# Tuning a nanobody against D-aminoacyl-tRNA deacylase

The target is D-aminoacyl-tRNA deacylase: MTEKGSGPVARTVLQQCLQARLQVKPAEENSEAQFVQIDRGMVIYICFFKGATDDILPKMVSTLLNLRLCESDSGKMVSVLELPGSLLIVPQATLGGKAKGRAMQYHNNISKEDGLRLYRRLCFSV

The starting nanobody, numbered sequentially along its chain, is: DVQLVESGGGVVQPGGSLRLSCVASGYTYPPLAMGWYRQAPGKEREKVAHIVIDGSTNYADSAKGRFTISRDESKNTVYLQMNSLRPEDTAAYYCRAFGVGATGGYWGQGTLVTVSS

Here is the predicted structure of the unmutated complex.
Amino acid sequence: MTEKGSGPVARTVLQQCLQARLQVKPAEENSEAQFVQIDRGMVIYICFFKGATDDILPKMVSTLLNLRLCESDSGKMVSVLELPGSLLIVPQATLGGKAKGRAMQYHNNISKEDGLRLYRRLCFSV
Amino acid sequence: DVQLVESGGGVVQPGGSLRLSCVASGYTYPPLAMGWYRQAPGKEREKVAHIVIDGSTNYADSAKGRFTISRDESKNTVYLQMNSLRPEDTAAYYCRAFGVGATGGYWGQGTLVTVSS
């Protein structure tokens, strides 16, 4: 039995897109920059907070995939699965920022190691 | 590489049944969702059913009560049991592994279902 925490364990920003491109590896001396790109769908920026575990992922995914946030060609609002569309999930630590004076604080963010692990569980790797 | 291989399509009479299978391979983690879509000649591809990583399912109105999507996680396989088939179910059926990253999802090559007398 798990008691509820006092705040959220993740923050997301969802953006409908006709096309989205993310650089995942910069250009290097012996290789070109690597990008991932999707056509029509959604970009989901995500930041995990302390307390987030694998347990939140199944329901979070179900919610994100079923929300009717996409505008179809007919103008009807449908889910990304019903478009059908693609997803691009982007880790975005700055979503965890909290202004204090003129500075941003990120102390509620999950560790880099745990955040990467949770992000990889969301990713469909090739 | 990620691959999706559909099977189970064929010709069946109205009222009949078919079971479609889709075997997914080439990735480290299970897809966020798996789904079946169909496209009849001259029409747009439409979702028939999906199953999400949390096990929840969703069906198009045309499929409710007749089709059942299920998943065998140990084999990375998703099934579509289609009962009480009708001529309007005639289409190419495509499996989709809904993921993130480069493509946001992967499609199979399709399996043809024909419902006719």

Every structure and binding effect described here is computed rather than measured.

## 1. What happens with P30R and V100A?

The pair is predicted to boost binding and is carried forward. In CDR1, P30 only grazes target F124, whereas arginine rests against it and hydrogen bonds to the target backbone at R121 and C123. These bonds may outweigh the repulsion from R121's positive charge. In CDR3, the smaller A100 still touches target I89 and C123 but gives up L87.

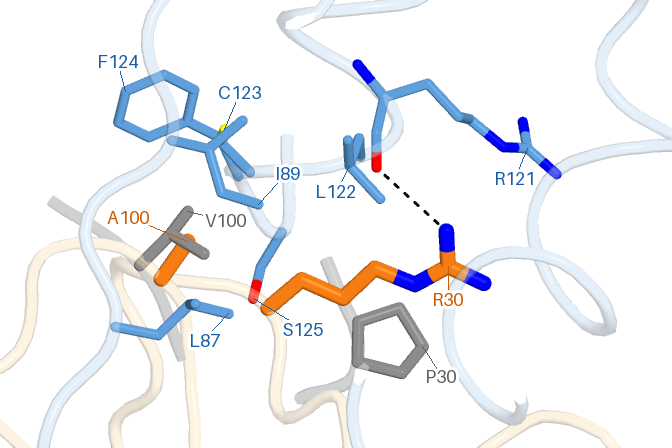
P30R and V100A, with old side chains gray, new ones orange and target residues, including I89, R121 and F124, blue. Dashes in these pictures mark polar contacts in a single prediction; the text follows the consensus of the predictions, so the two can differ.

## 2. How do G99V and G101H fare?

Predicted affinity is higher, and both CDR3 mutations stay. H101 keeps glycine's backbone hydrogen bond to target L87, adds packing against V36, L88 and Y119, and hydrogen bonds to Y119 and the I89 backbone. A ring that can both pack and bond probably explains the gain, since position 99 scarcely meets the target before or after.

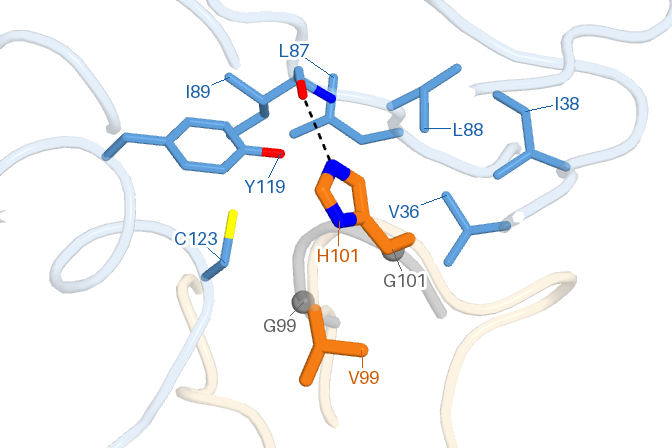
G99V and G101H near target V36, L87, L88 and Y119.

## 3. What comes of R30S and A100P?

Predicted affinity is essentially unchanged, so neither is adopted. S30 loses arginine's contacts with target R121, C123 and F124, while P100 sits against I89 and C123. Either the arginine matters less than its contacts suggest, or proline compensates.

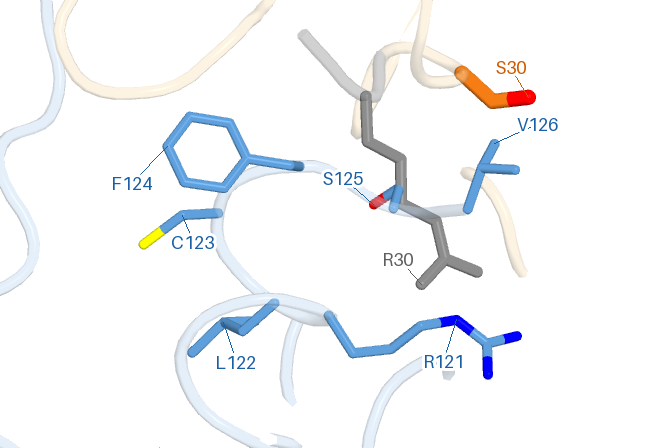
R30S beside target residues R121 through V126.

## 4. Do A102T and T103S change anything?

This candidate is expected to bind about as well as the best design so far, which stands. In CDR3, position 102 remains peripheral, and S103 trades a hydrogen bond to the target's Q37 backbone for bonds to D39. One small hydroxyl side chain seems to serve much like another.

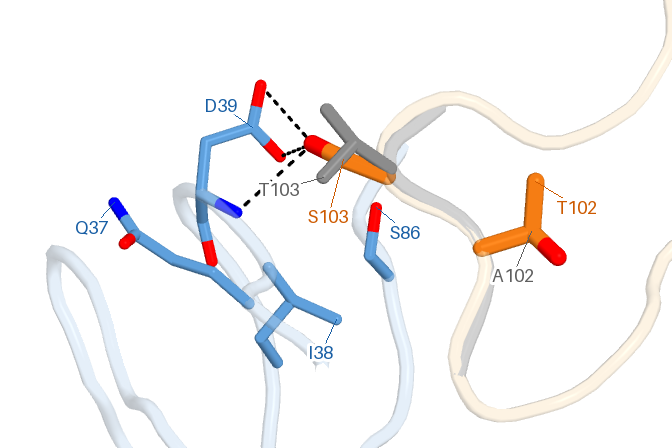
A102T and T103S near target Q37, I38, D39 and S86.

## 5. What about Y29K and N58H?

Predicted binding holds steady, and the pair is set aside. In CDR1, K29 leans on target F124 as tyrosine does. In CDR2, H58 gains a hydrogen bond to target N66, perhaps offset by bonds that binder T28 and R30 lose.

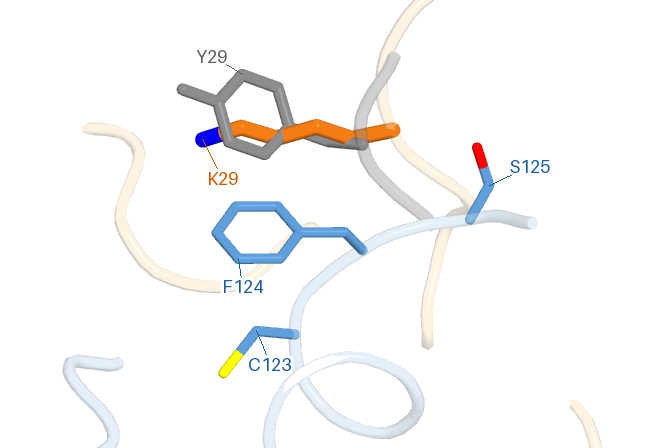
Y29K alongside target C123, F124 and S125.

## 6. Where do Y27G, L32I and V99I lead?

They are predicted to diminish binding sharply and are dropped. G27 loses a backbone hydrogen bond to target S125, I32 touches L65 as well as V61, and I99 stays marginal. These modest changes do not explain so large a loss, though glycine's flexibility could unsettle CDR1.

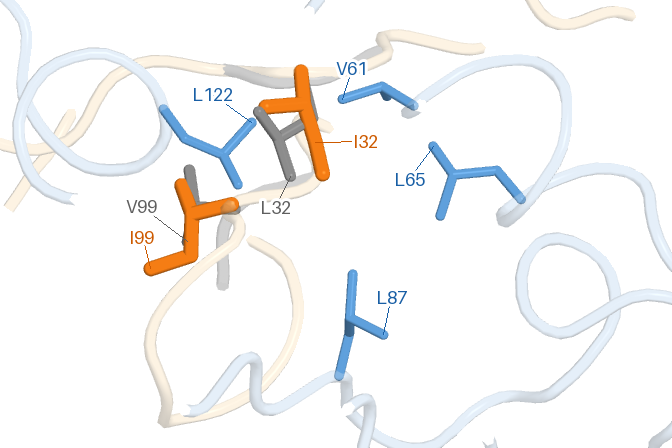
L32I and V99I with target V61, L65, L87 and L122.

## 7. What do V52I, R96K and A100S do?

Together they are expected to enhance affinity, making this the best design so far. In CDR2, the larger I52 keeps target V61 and S62 and also reaches hydrophobic L81. S100 brings a hydroxyl and gains a hydrogen bond to the target's I89 backbone. At the base of CDR3, K96 exchanges a bond to the target's G85 backbone for packing against P84. A snugger fit at 52 and 100 is plausible, but no mutation can be credited alone.

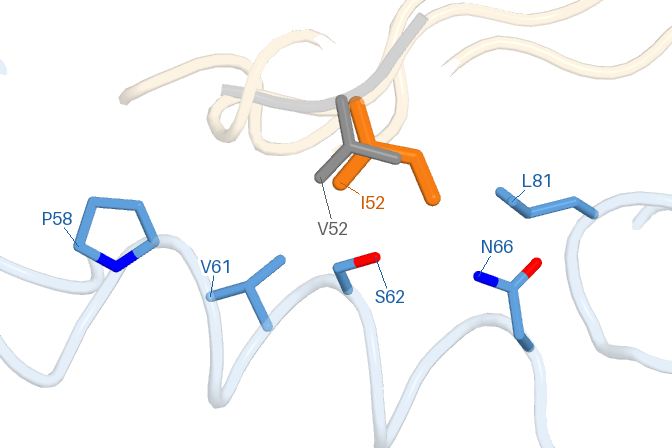
V52I near target V61, S62 and L81.

## 8. How do D54L, F98S and G104H play out?

Predicted affinity is much lower, so all are discarded. In CDR2, L54 reaches target L57 but cannot replace aspartate's hydrogen bond to S62. In CDR3, S98 gives up the aromatic ring's packing against target L81 and P84, and H104 loses glycine's backbone bonds to D39 and S86. Any of these losses could contribute.

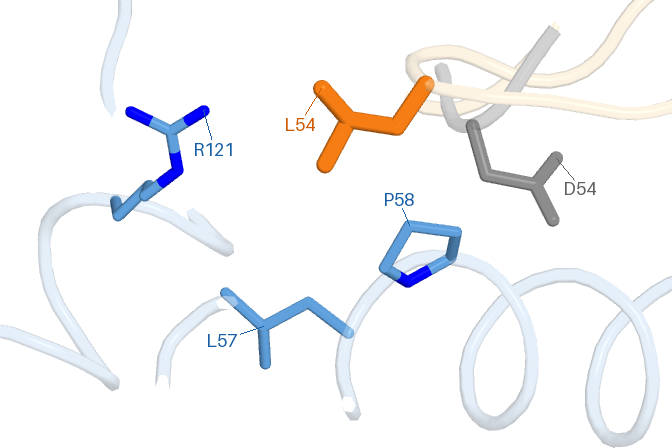
D54L near target L57, P58 and R121, with the old binder laid onto the new pose.

## 9. What follows from S56R, F98A and V99T?

The trio is expected to reduce affinity greatly and is not kept. In CDR2, R56 loses serine's hydrogen bond to target S62, while A98 no longer reaches L81. The nanobody shifts on the target, and T99 forms backbone bonds to target S86 and L87. As in the previous candidate, losing both an S62 bond and the F98 ring may be costly.

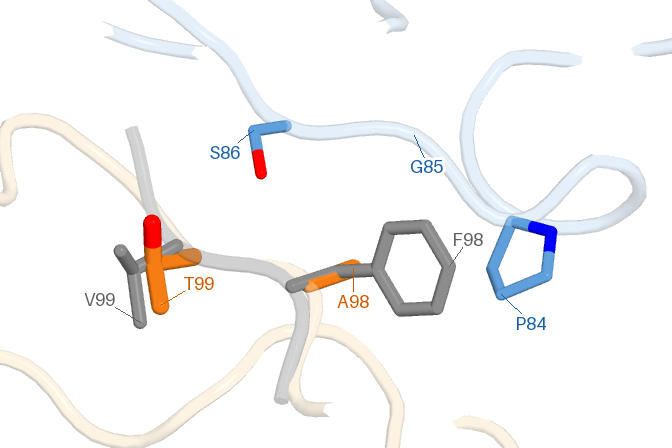
F98A and V99T near target P84, G85 and S86, with the old binder overlaid on the new pose.

## 10. What is the effect of L32M and D54Y?

Predicted affinity falls steeply, and neither stays. M32 retains target V61 and L122 and adds I89. Y54 spreads over target L57, P58 and V61 but loses the S62 hydrogen bond. Binder I53 also loses its packing and S56 its own S62 bond, suggesting that the bulky ring displaces its CDR2 neighbors.

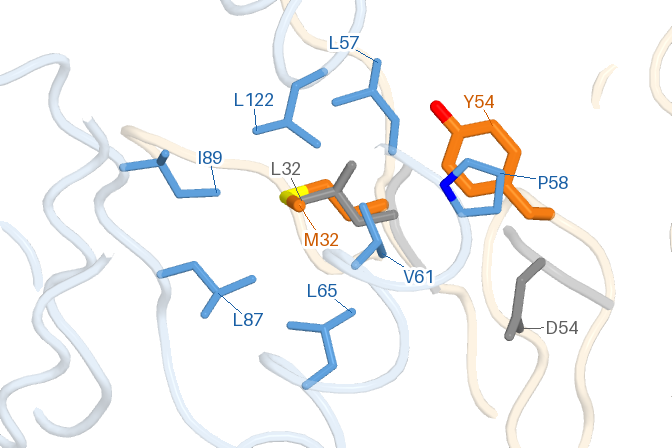
L32M and D54Y among target L57, P58, V61, I89 and L122.

## 11. How do R30P and F98L compare?

Predicted affinity is lower than for the best design so far, which remains in place. Back as proline, position 30 has no lasting contact with the target. L98 keeps target L81 and swaps P84 for L65 and L87. Retaining hydrophobic bulk may explain why the loss is milder than with serine or alanine, though the accompanying mutations differ.

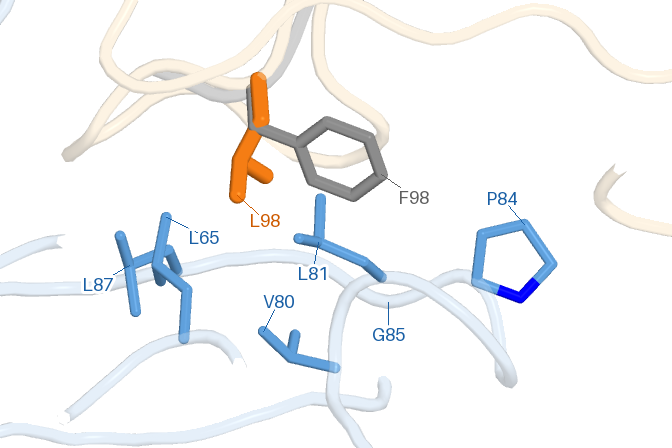
F98L beside target L65, L81, P84 and L87.

## 12. What if D54Y comes with T103Q?

This pairing is predicted to diminish binding and is dropped. Q103 keeps target I38 and adds Q37. Y54 again forfeits the bond to target S62, and binder I53 again loses target P58 and V61. The repeated pattern points toward tyrosine as the problem.

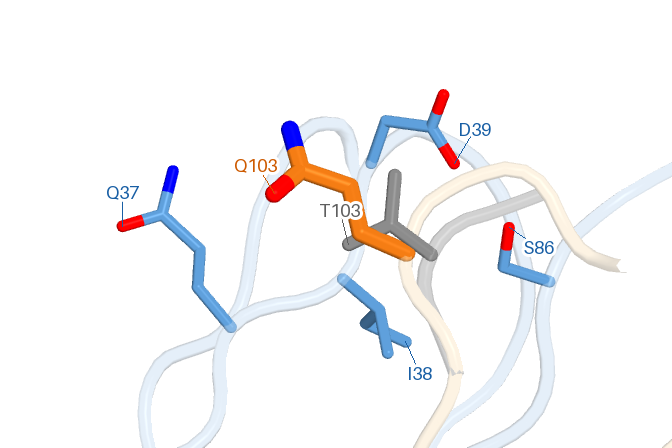
T103Q next to target Q37, I38, D39 and S86.

## 13. Do I53L, V99T and G104M make a difference?

Expected affinity is about the same, and none is adopted. L53 covers target P58 and V61 as isoleucine does, and T99 only brushes L87. M104 loses the backbone bonds to target D39 and S86, but binder T103 picks up bonds to both, possibly compensating.

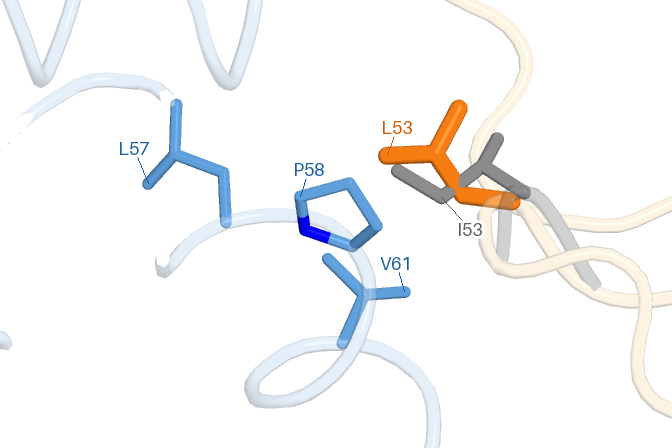
I53L with target L57, P58 and V61.

## 14. What happens with I52Y and S100R?

They are predicted to diminish binding severely and are rejected. The candidate cannot be placed reliably on the target, so its contacts are unknown. Beforehand, I52 fits against target V61, S62 and L81, and S100 against I89 and C123. Much larger side chains may overcrowd either site.

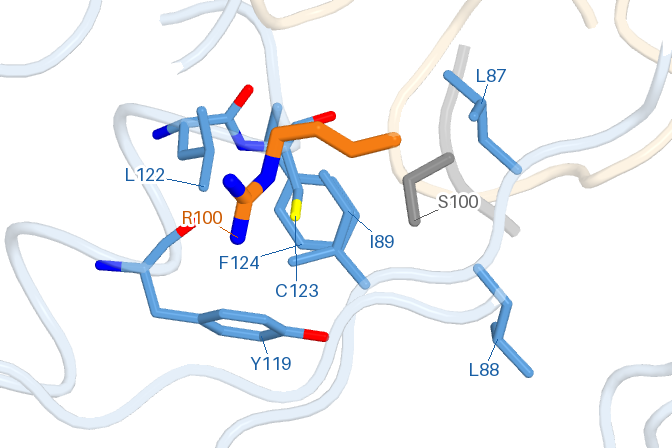
S100R near target I89, Y119 and C123, with the variant laid onto the earlier design's pose.

## 15. How do Y27L and T28D fare?

Predicted binding stays level, so the design is left as it is. Position 27 goes from grazing target S125 to having no consistent partner. D28 loses a backbone bond to target S125 while binder R30 gains one, suggesting that CDR1 can rearrange at little cost.

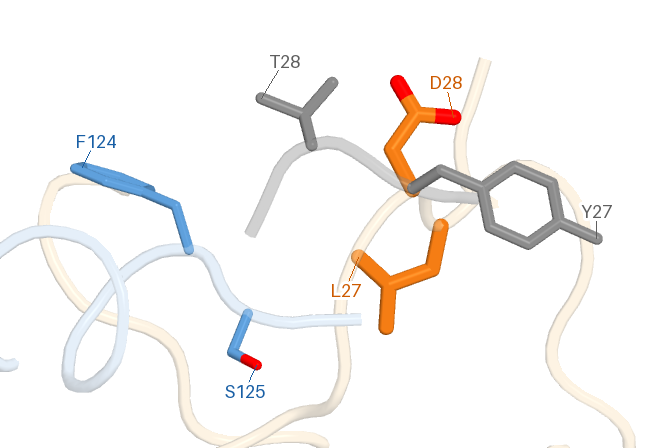
Y27L and T28D beside target F124 and S125.

## What does this target want from a binder?

Candidate 7 is the best overall, carrying P30R, V52I, R96K, G99V, V100S and G101H relative to the start. Its predicted affinity is much higher than the starting nanobody's, and its interface is modelled with confidence.

Its sequence is: DVQLVESGGGVVQPGGSLRLSCVASGYTYRPLAMGWYRQAPGKEREKVAHIIIDGSTNYADSAKGRFTISRDESKNTVYLQMNSLRPEDTAAYYCKAFVSHATGGYWGQGTLVTVSS

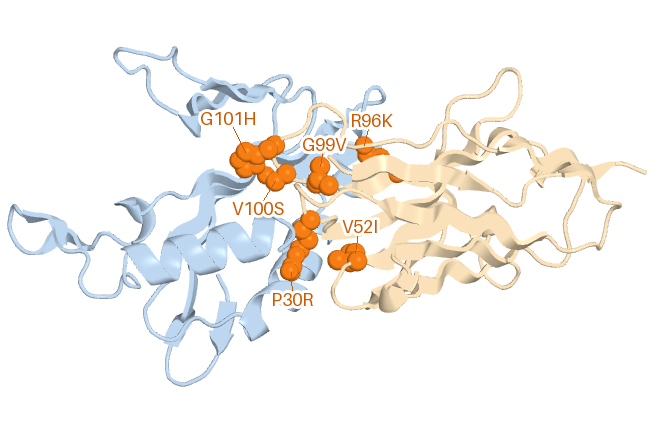
The final complex, with the target pale blue, the binder pale orange and side chains that differ from the start as orange spheres.

Because the mutations come in groups, preferences at single positions are inferences. In CDR2, the predictions favor aliphatic side chains at 52 and 53 against the target helix bearing P58 and V61, with small polar D54 and S56 bonding to target S62. In CDR3, they favor a large hydrophobic residue at 98 against target L81 and P84, a patch that framework Y37 also contacts. They also favor a small residue such as serine at 100 beside target I89, and histidine at 101 reaching target V36, L88 and Y119.

In CDR1, the favored design places R30 along the target backbone at R121 and C123, and hydrophobic L32 against target V61 and L122. Binder positions 28, 29 and 102 appear more forgiving. The predictions argue against shrinking F98, putting leucine or tyrosine at 54, or combining bulky residues at 52 and 100.